Notebook: a two-helix minibinder against a Clostridium CXXX repeat peptide modification system protein

The target was a CXXX repeat peptide modification system protein from Clostridium, and the sequence used may be only one domain of it. The binder was an 84-residue minibinder. Every structure and every effect on binding described here was computed, and nothing was measured.

Target sequence: MSIETKILESERDEVQMLFERLASLNALAATLSDARLEIDEQNWFYNKLINDLTETRKKFGIWWDRSCEKYKLNLEDRHKYAVDFENKTIVIDNE
Starting design: NIEDLTEEELEELFEEEAKKLYKKFIKKLEKAIEKYKKIIEKSGGSDPAAIQKYNKLKSLKDFLQKNRELVLEIMAEKYRDEAN

Folding the sequences together gives this model.
Amino acid sequence: MSIETKILESERDEVQMLFERLASLNALAATLSDARLEIDEQNWFYNKLINDLTETRKKFGIWWDRSCEKYKLNLEDRHKYAVDFENKTIVIDNE
Amino acid sequence: NIEDLTEEELEELFEEEAKKLYKKFIKKLEKAIEKYKKIIEKSGGSDPAAIQKYNKLKSLKDFLQKNRELVLEIMAEKYRDEAN
Repeated sequence: MSIETKILESERDEVQMLFERLASLNALAATLSDARLEIDEQNWFYNKLINDLTETRKKFGIWWDRSCEKYKLNLEDRHKYAVDFENKTIVIDNE
Repeated sequence: NIEDLTEEELEELFEEEAKKLYKKFIKKLEKAIEKYKKIIEKSGGSDPAAIQKYNKLKSLKDFLQKNRELVLEIMAEKYRDEAN
């Protein structure tokens, strides 16, 4: 890891919540689609789930836009960045 | 008497309704799981489609239970939208 930028605990908490929420919503959407329940509420539940996922992705993107501006990171490189939740740092994620 | 409820009381009502809906999801899911369990037993384990469906339904149940609070939050949005 060649770049480590320290962030605030509150910033770590926010992005960790968004990251974990995205993972859960994606898994739930996939599992719900595969199971194909025969209940009246499935279609509206799936739609609400997708809406929540979309909003969460938007908030995750906004978090990165703000963090790149605040910490003077190159926004065009944000796909290379990751957050080390334990150390509260933005790092370059070596593929 | 919905019109007399405070915002806090409305949120509690929405959460109560979400819990009922969650229980309905789980109950119907358990019935579907039992249905496919019996199909598997009747076939002596020789019906791969039934086994796959059984496993998918069990996975969904496990996810709903593991993520209960998230699922309840999403379900409560149904009742908030209907109140508006």

The starting design laid two helices against the target. From helix 1, Leu21 touched target Glu41 and Trp44, and Lys24 formed a salt bridge with Glu41. Phe25 lay against Leu37, Ile39, Glu41 and Phe45, while Lys28 met Ile39 and Leu29 met Leu37. On helix 2, the side chain of Lys53 hydrogen-bonded to the backbone of target Ala35, and Lys56 lay along Asp34. Next came Leu57 against Ala35, Leu60 against Thr31, Leu32 and Ala35, and Phe63 against Ala27 and Thr31. Asn67 hydrogen-bonded to Ser24, and Leu70 sat on Leu25. Val71, Ile74 and Met75 gathered around Phe45, with Ile74 also reaching Lys48 and Leu49, and Met75 reaching Trp44. Lys78 touched Trp44 as well. Glu73 paired with Arg21 but sat close to the like-charged Asp52, and Asp81 paired with Lys48.

Each design below changed the best one so far, called the parent.

1. The first design carried F25Y/K53Q. In the parent, Phe25 on helix 1 touched target Leu37, Ile39, Glu41 and Phe45, and Lys53 on helix 2 held the backbone of Ala35 through a hydrogen bond. Predicted binding was essentially unchanged, and the parent was kept. Tyr25 now met Ile39 and Gln42, while Gln53 had only a marginal contact with Arg36. Tyrosine keeps an aromatic ring, which may be why position 25 tolerated the swap.

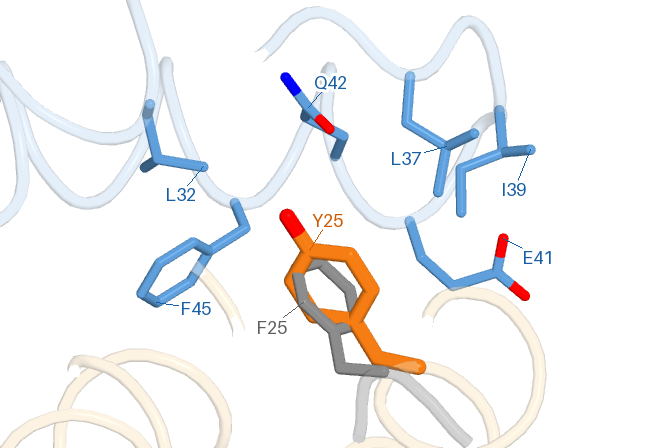
Close-up of F25Y, with the old side chain in gray, the new one in orange and target residues, including Leu37, Ile39, Gln42 and Phe45, in blue. These views use one predicted model apiece and draw its polar contacts as dashes; the discussion ignores those that don't recur across predictions.

2. The mutation V71F enlarged a helix 2 residue that rested on target Phe45. Predicted binding was reduced, so the parent stayed. The model did not place Phe71 reliably enough to list its contacts. One possible reason is size: a phenylalanine may be too bulky for the space that valine filled.

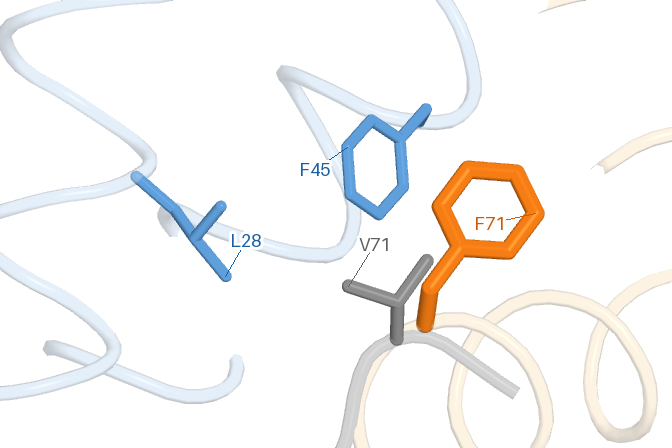
Close-up of V71F, with target Leu28 and Phe45.

3. F25H/E73R changed both helices. Phe25 touched Leu37, Ile39, Glu41 and Phe45 of the target; Glu73 formed a salt bridge with Arg21 while lying near Asp52. The pair was predicted to destabilize the complex strongly, and the parent was retained. Neither new residue had a dependable position. Arginine at 73 would bring positive charge toward the target's Arg21, and histidine is more polar than phenylalanine. Either could have contributed, and the design does not separate them.

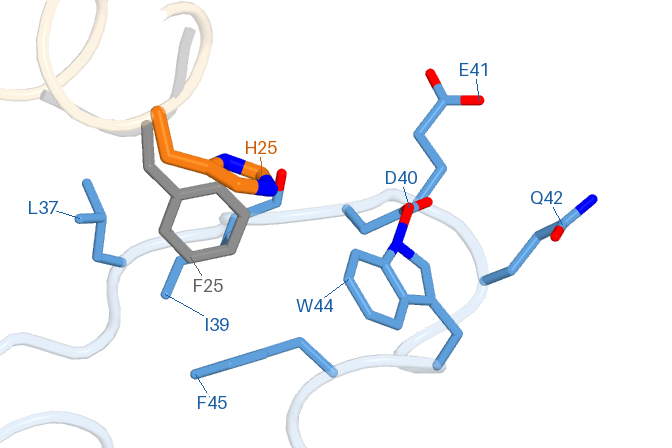
Close-up of F25H, with target residues including Leu37, Ile39, Glu41, Trp44 and Phe45.

4. I74V/M75F altered two neighbors on helix 2. Ile74 had packed against target Phe45, Lys48 and Leu49, and Met75 against Trp44 and Phe45. This design ranked lower than the parent, which remained in place. No trustworthy contacts could be read for Val74 or Phe75. Valine is smaller than isoleucine and phenylalanine is more rigid than methionine, so the fit around Phe45 may have suffered, though the share of each mutation is unknown.

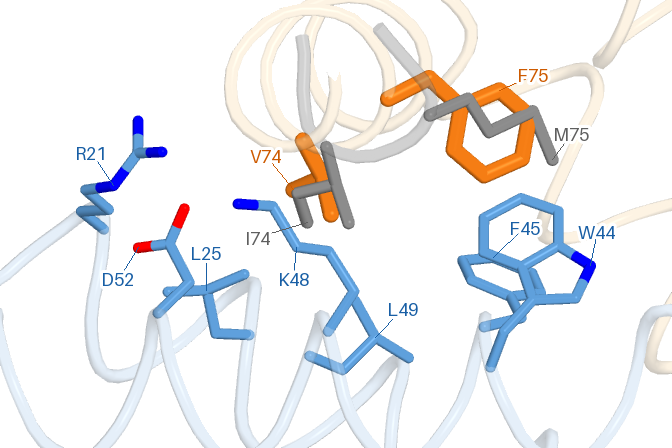
Close-up of I74V and M75F, with target residues including Trp44, Phe45, Lys48 and Leu49.

5. V71P returned to the helix 2 valine that touched Phe45. Predicted binding was much weaker, and the parent was not replaced. Contacts for Pro71 could not be assigned with confidence. Proline inside a helix usually disturbs it, which probably matters here because much of the interface lies along helix 2.

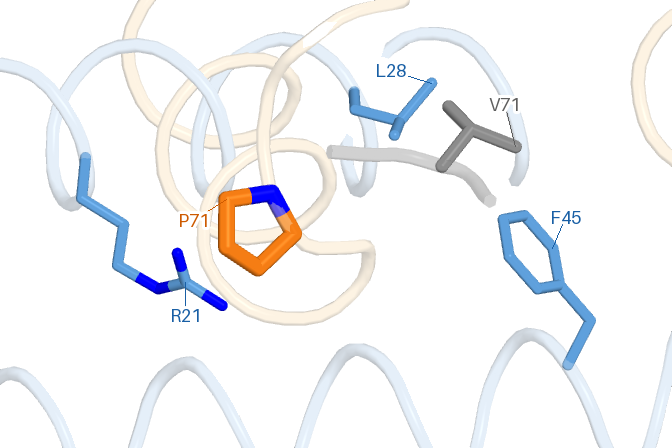
Close-up of V71P, laid onto the earlier design's pose, with target Arg21, Leu28 and Phe45.

6. L21F/K56A combined a helix 1 change with one on helix 2. Leu21 touched target Glu41 and Trp44, and Lys56 lay against Asp34. Predicted binding was improved, and this design became the parent. Phe21 and Ala56 met the same target residues as their predecessors. Elsewhere, Lys28 gained a contact with Glu41, and binder Glu73 was no longer close to Asp52. Both shifts are favorable in charge and may have helped, but the credit cannot be divided between the mutations.

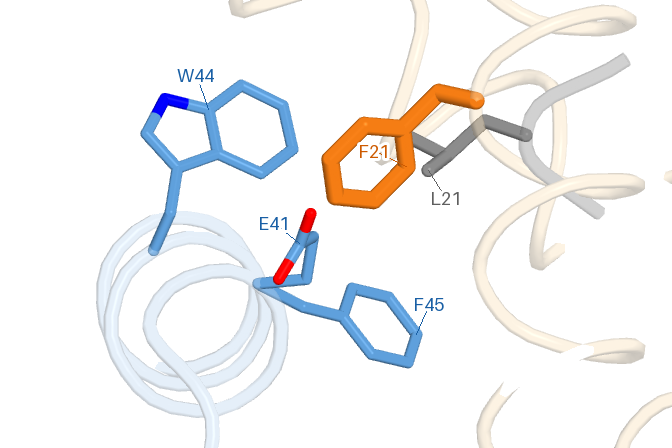
Close-up of L21F, with target Glu41, Trp44 and Phe45.

7. F25G removed the side chain at position 25, which in the new parent touched Leu37, Ile39, Glu41, Gln42 and Phe45 of the target. The mutation was predicted to destabilize the complex by a wide margin, and the parent stood. The region around Gly25 was not modelled with confidence. With no side chain, glycine cannot supply the contacts the ring had made, which is the likely cause.

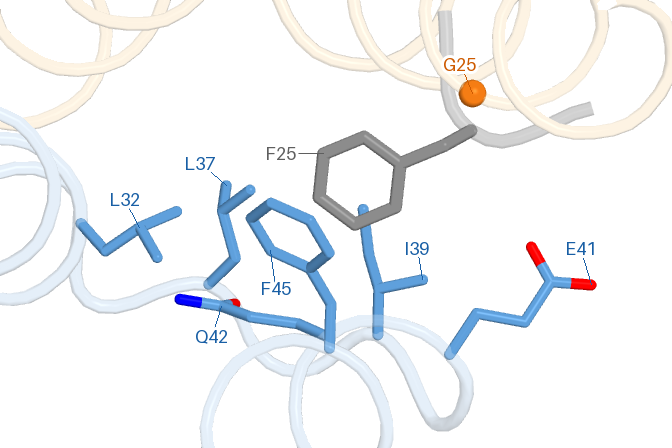
Close-up of F25G, with target residues including Leu37, Ile39, Glu41, Gln42 and Phe45.

8. F63T replaced an aromatic residue on helix 2 with a small, partly polar one. Phe63 had rested on target Ala27 and Leu28. Predicted binding was far stronger, and F63T became part of the parent. Thr63 kept both contacts and added Thr31. Asn67 now hydrogen-bonded to Ser24 and touched Leu28, which Val71 also reached. In exchange, Phe25 lost Phe45 and Lys28 lost Glu41. The smaller side chain may have let this part of helix 2 settle more closely against the target.

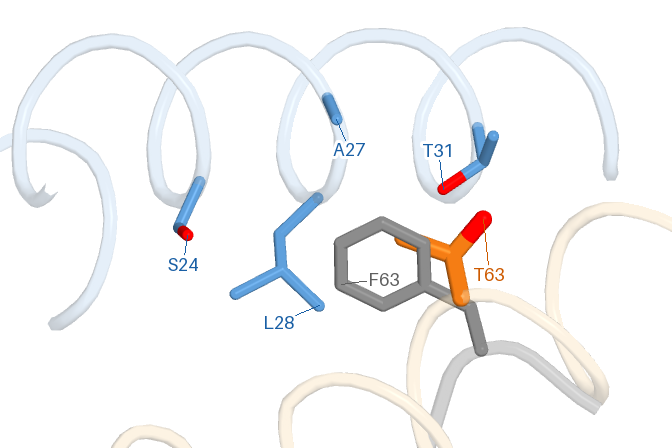
Close-up of F63T, with target Ser24, Ala27, Leu28 and Thr31.

9. A32Q lengthened a helix 1 side chain that had only grazed target Leu37. Predicted binding was about the same, and the parent was left as it was. Gln32 made slight contacts with Leu37, Glu38 and Ile39. Leu60 gained Leu37, but Phe25 lost Ile39 and Glu77 came near the like-charged Asp52. These small gains and losses may have offset each other.

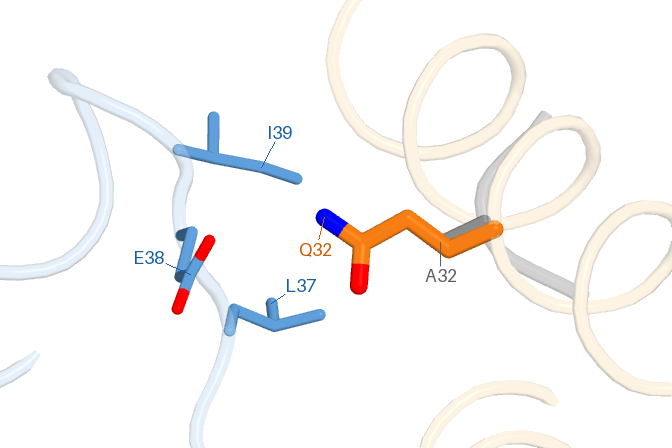
Close-up of A32Q, with target Leu37, Glu38 and Ile39.

10. F25I/N67S touched both helices again. Phe25 met target Leu37, Ile39, Glu41 and Gln42, and Asn67 hydrogen-bonded to Ser24 while lying on Leu28. This design ranked far lower, leaving the parent unchanged. Ile25 kept only faint contacts with Ile39 and Glu41, and Ser67 only faint ones with Ser24 and Leu28. Binder Leu64 also lost Phe45. Smaller side chains at both sites probably cost packing, but the two effects cannot be told apart.

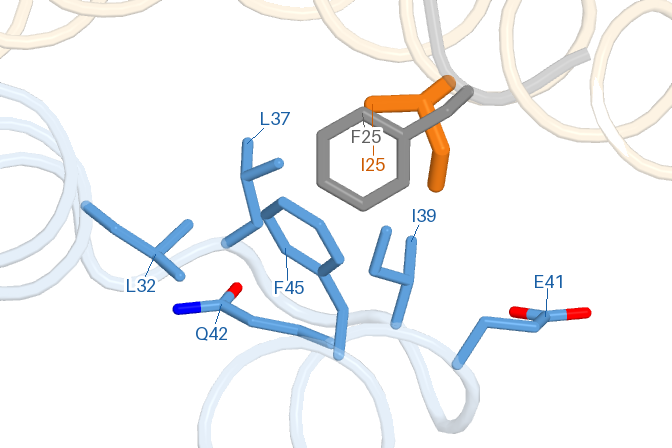
Close-up of F25I, with target residues including Leu37, Ile39, Glu41, Gln42 and Phe45.

11. K31A removed a charged helix 1 side chain that had no steady contact with the target. Predicted binding was unchanged, and the parent carried on. Ala31 made no steady contact either, although Lys53 now came near the like-charged Arg36. A position away from the target would be expected to matter little to binding.

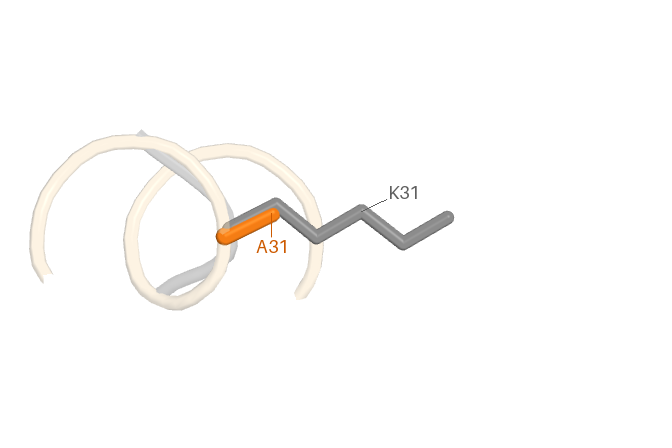
Close-up of K31A, where no target residue is close enough to be drawn.

12. F21M/A32P altered two helix 1 positions. Phe21 touched target Glu41 and Trp44, whereas Ala32 only brushed Leu37. The design ranked level with the parent, which was kept. Met21 held the same two residues, and Pro32 had no steady contact. Phe25 gained target Leu32 and Phe45 but gave up Gln42. Methionine is also large and nonpolar, which may explain the even result at 21; the contacts do not show why proline was tolerated at 32.

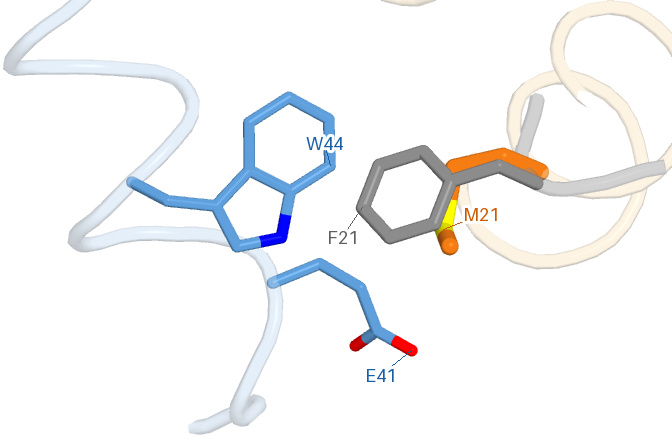
Close-up of F21M, with target Glu41 and Trp44.

13. L64A/I74M changed two nonpolar residues on helix 2. Leu64 had rested on target Phe45, and Ile74 on Phe45, Lys48, Leu49 and Asp52. Predicted binding was greatly reduced, so the parent held its place. Ala64 just grazed Leu28, while Met74 kept all its contacts except Asp52. Phe25 gained Phe45, Lys35 formed a salt bridge with Glu38, and Glu77 met Lys48. Against that, Phe25 lost Gln42, Thr63 lost Thr31 and Asn67 lost Leu28. Lost nonpolar bulk at 64 may have contributed, but I74M was never tested alone.

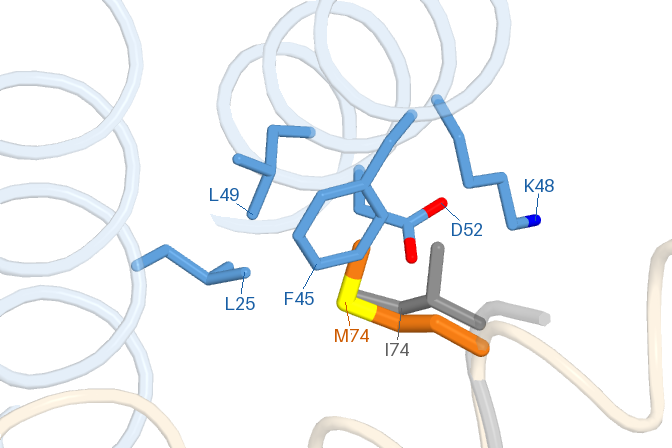
Close-up of I74M, with target residues including Phe45, Lys48, Leu49 and Asp52.

14. S43T added a methyl group near the end of helix 1, where Ser43 had no steady target contact. Predicted binding did not change, and the parent remained. Thr43 also stayed clear of the target, so little effect would be expected from so small a change.

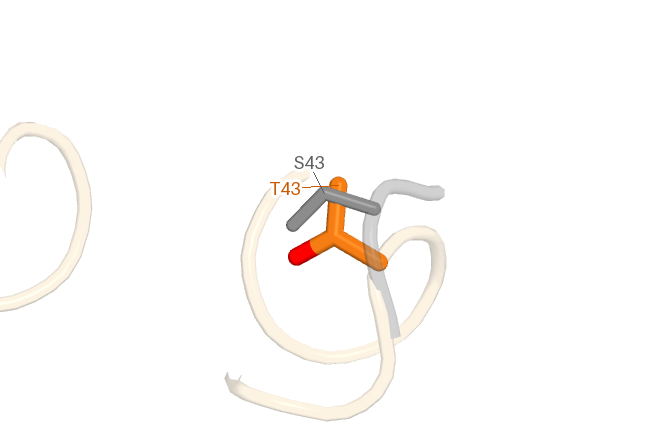
Close-up of S43T, where no target residue is close enough to be drawn.

15. F21A/S59N paired a helix 1 mutation with one on helix 2. Phe21 touched target Glu41 and Trp44, and Ser59 barely met Thr31. The pair was predicted to stabilize the complex further, and it was carried forward as the new parent. Ala21 kept Trp44 only, and Asn59 still just grazed Thr31. Lys24 and Lys28 both gained contacts with Glu41. Phe25 picked up Leu32 but lost Leu37, and Leu64 lost Phe45. A smaller residue at 21 may have left the lysines more room near the acidic Glu41, though the share of S59N is unknown.

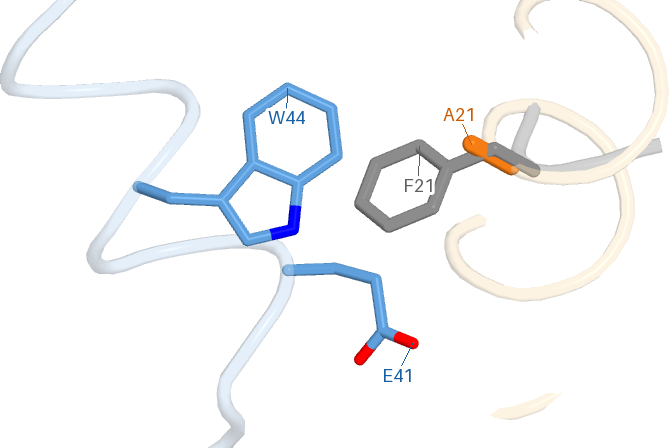
Close-up of F21A, with target Glu41 and Trp44.

16. A21L enlarged position 21 again, starting from an alanine that touched only target Trp44. Predicted binding was weaker, and the parent kept alanine. Leu21 reached both Glu41 and Trp44, Phe25 regained Leu37, Leu64 regained Phe45, and Leu70 gained Leu28. However, Phe25 lost Leu32 and Gln42, and Lys28 lost Glu41. The loss of that contact between opposite charges may have outweighed the added nonpolar packing.

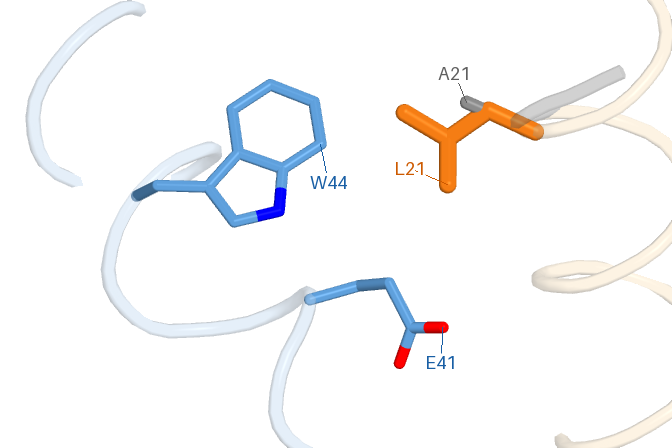
Close-up of A21L, with target Glu41 and Trp44.

17. L70E put a negative charge on helix 2 in place of a leucine that lay against target Ser24 and Leu25. Predicted binding fell sharply, and the parent was unchanged. Glu70 touched Arg21 and Ser24 and formed a salt bridge with Arg21. Phe25 gained Phe45, and Glu73 moved clear of Asp52, but Ile74 lost Leu49 and Asp52. The new salt bridge apparently did not make up for the loss of a nonpolar side chain beside Leu25.

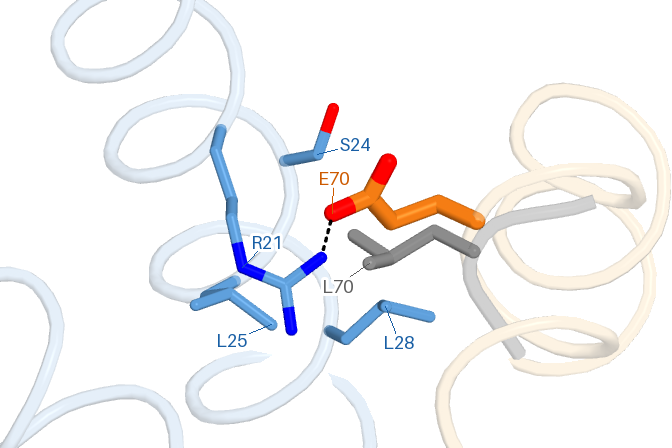
Close-up of L70E, with target Arg21, Ser24, Leu25 and Leu28.

The best design overall was therefore the one from paragraph 15. It differed from the start by L21A, K56A, S59N and F63T, and its predicted binding was far stronger.

Final design: NIEDLTEEELEELFEEEAKKAYKKFIKKLEKAIEKYKKIIEKSGGSDPAAIQKYNALKNLKDTLQKNRELVLEIMAEKYRDEAN

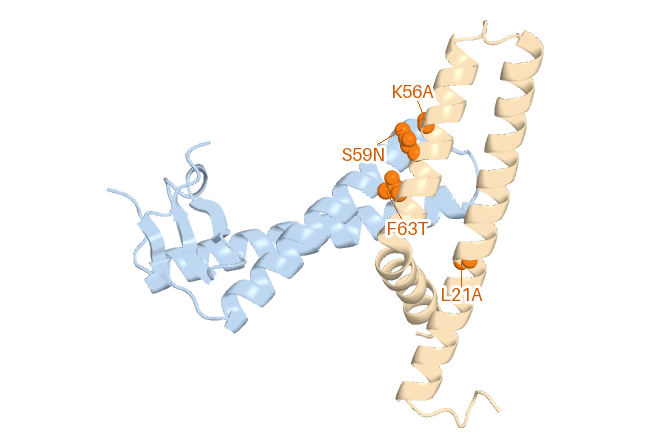
The whole final complex, with the target in pale blue, the binder in pale orange and the side chains that differ from the start as orange spheres.

What this target wants from a binder, as far as the predictions go, is two helices with different roles. On helix 1, they favor an aromatic residue at 25, beside target Ile39 and Glu41: tyrosine was tolerated in a pair, glycine alone was very costly, and histidine and isoleucine did badly in pairs. At 21, near Trp44, alanine was favored over leucine in the final setting, with Lys24 and Lys28 close to Glu41.

On helix 2, the clearest preference is a small threonine at 63, against Ala27, Leu28 and Thr31. Position 70 calls for a nonpolar side chain such as leucine beside Leu25, not a negative charge. Valine suits 71, near Leu28 and Phe45, where phenylalanine was worse and proline far worse. Asn67, Leu64, Glu73, Ile74 and Met75 are best kept, although the evidence for each comes only from paired mutations. Positions 31 and 43, which lack steady target contacts, appear free to vary, at least for the changes tried.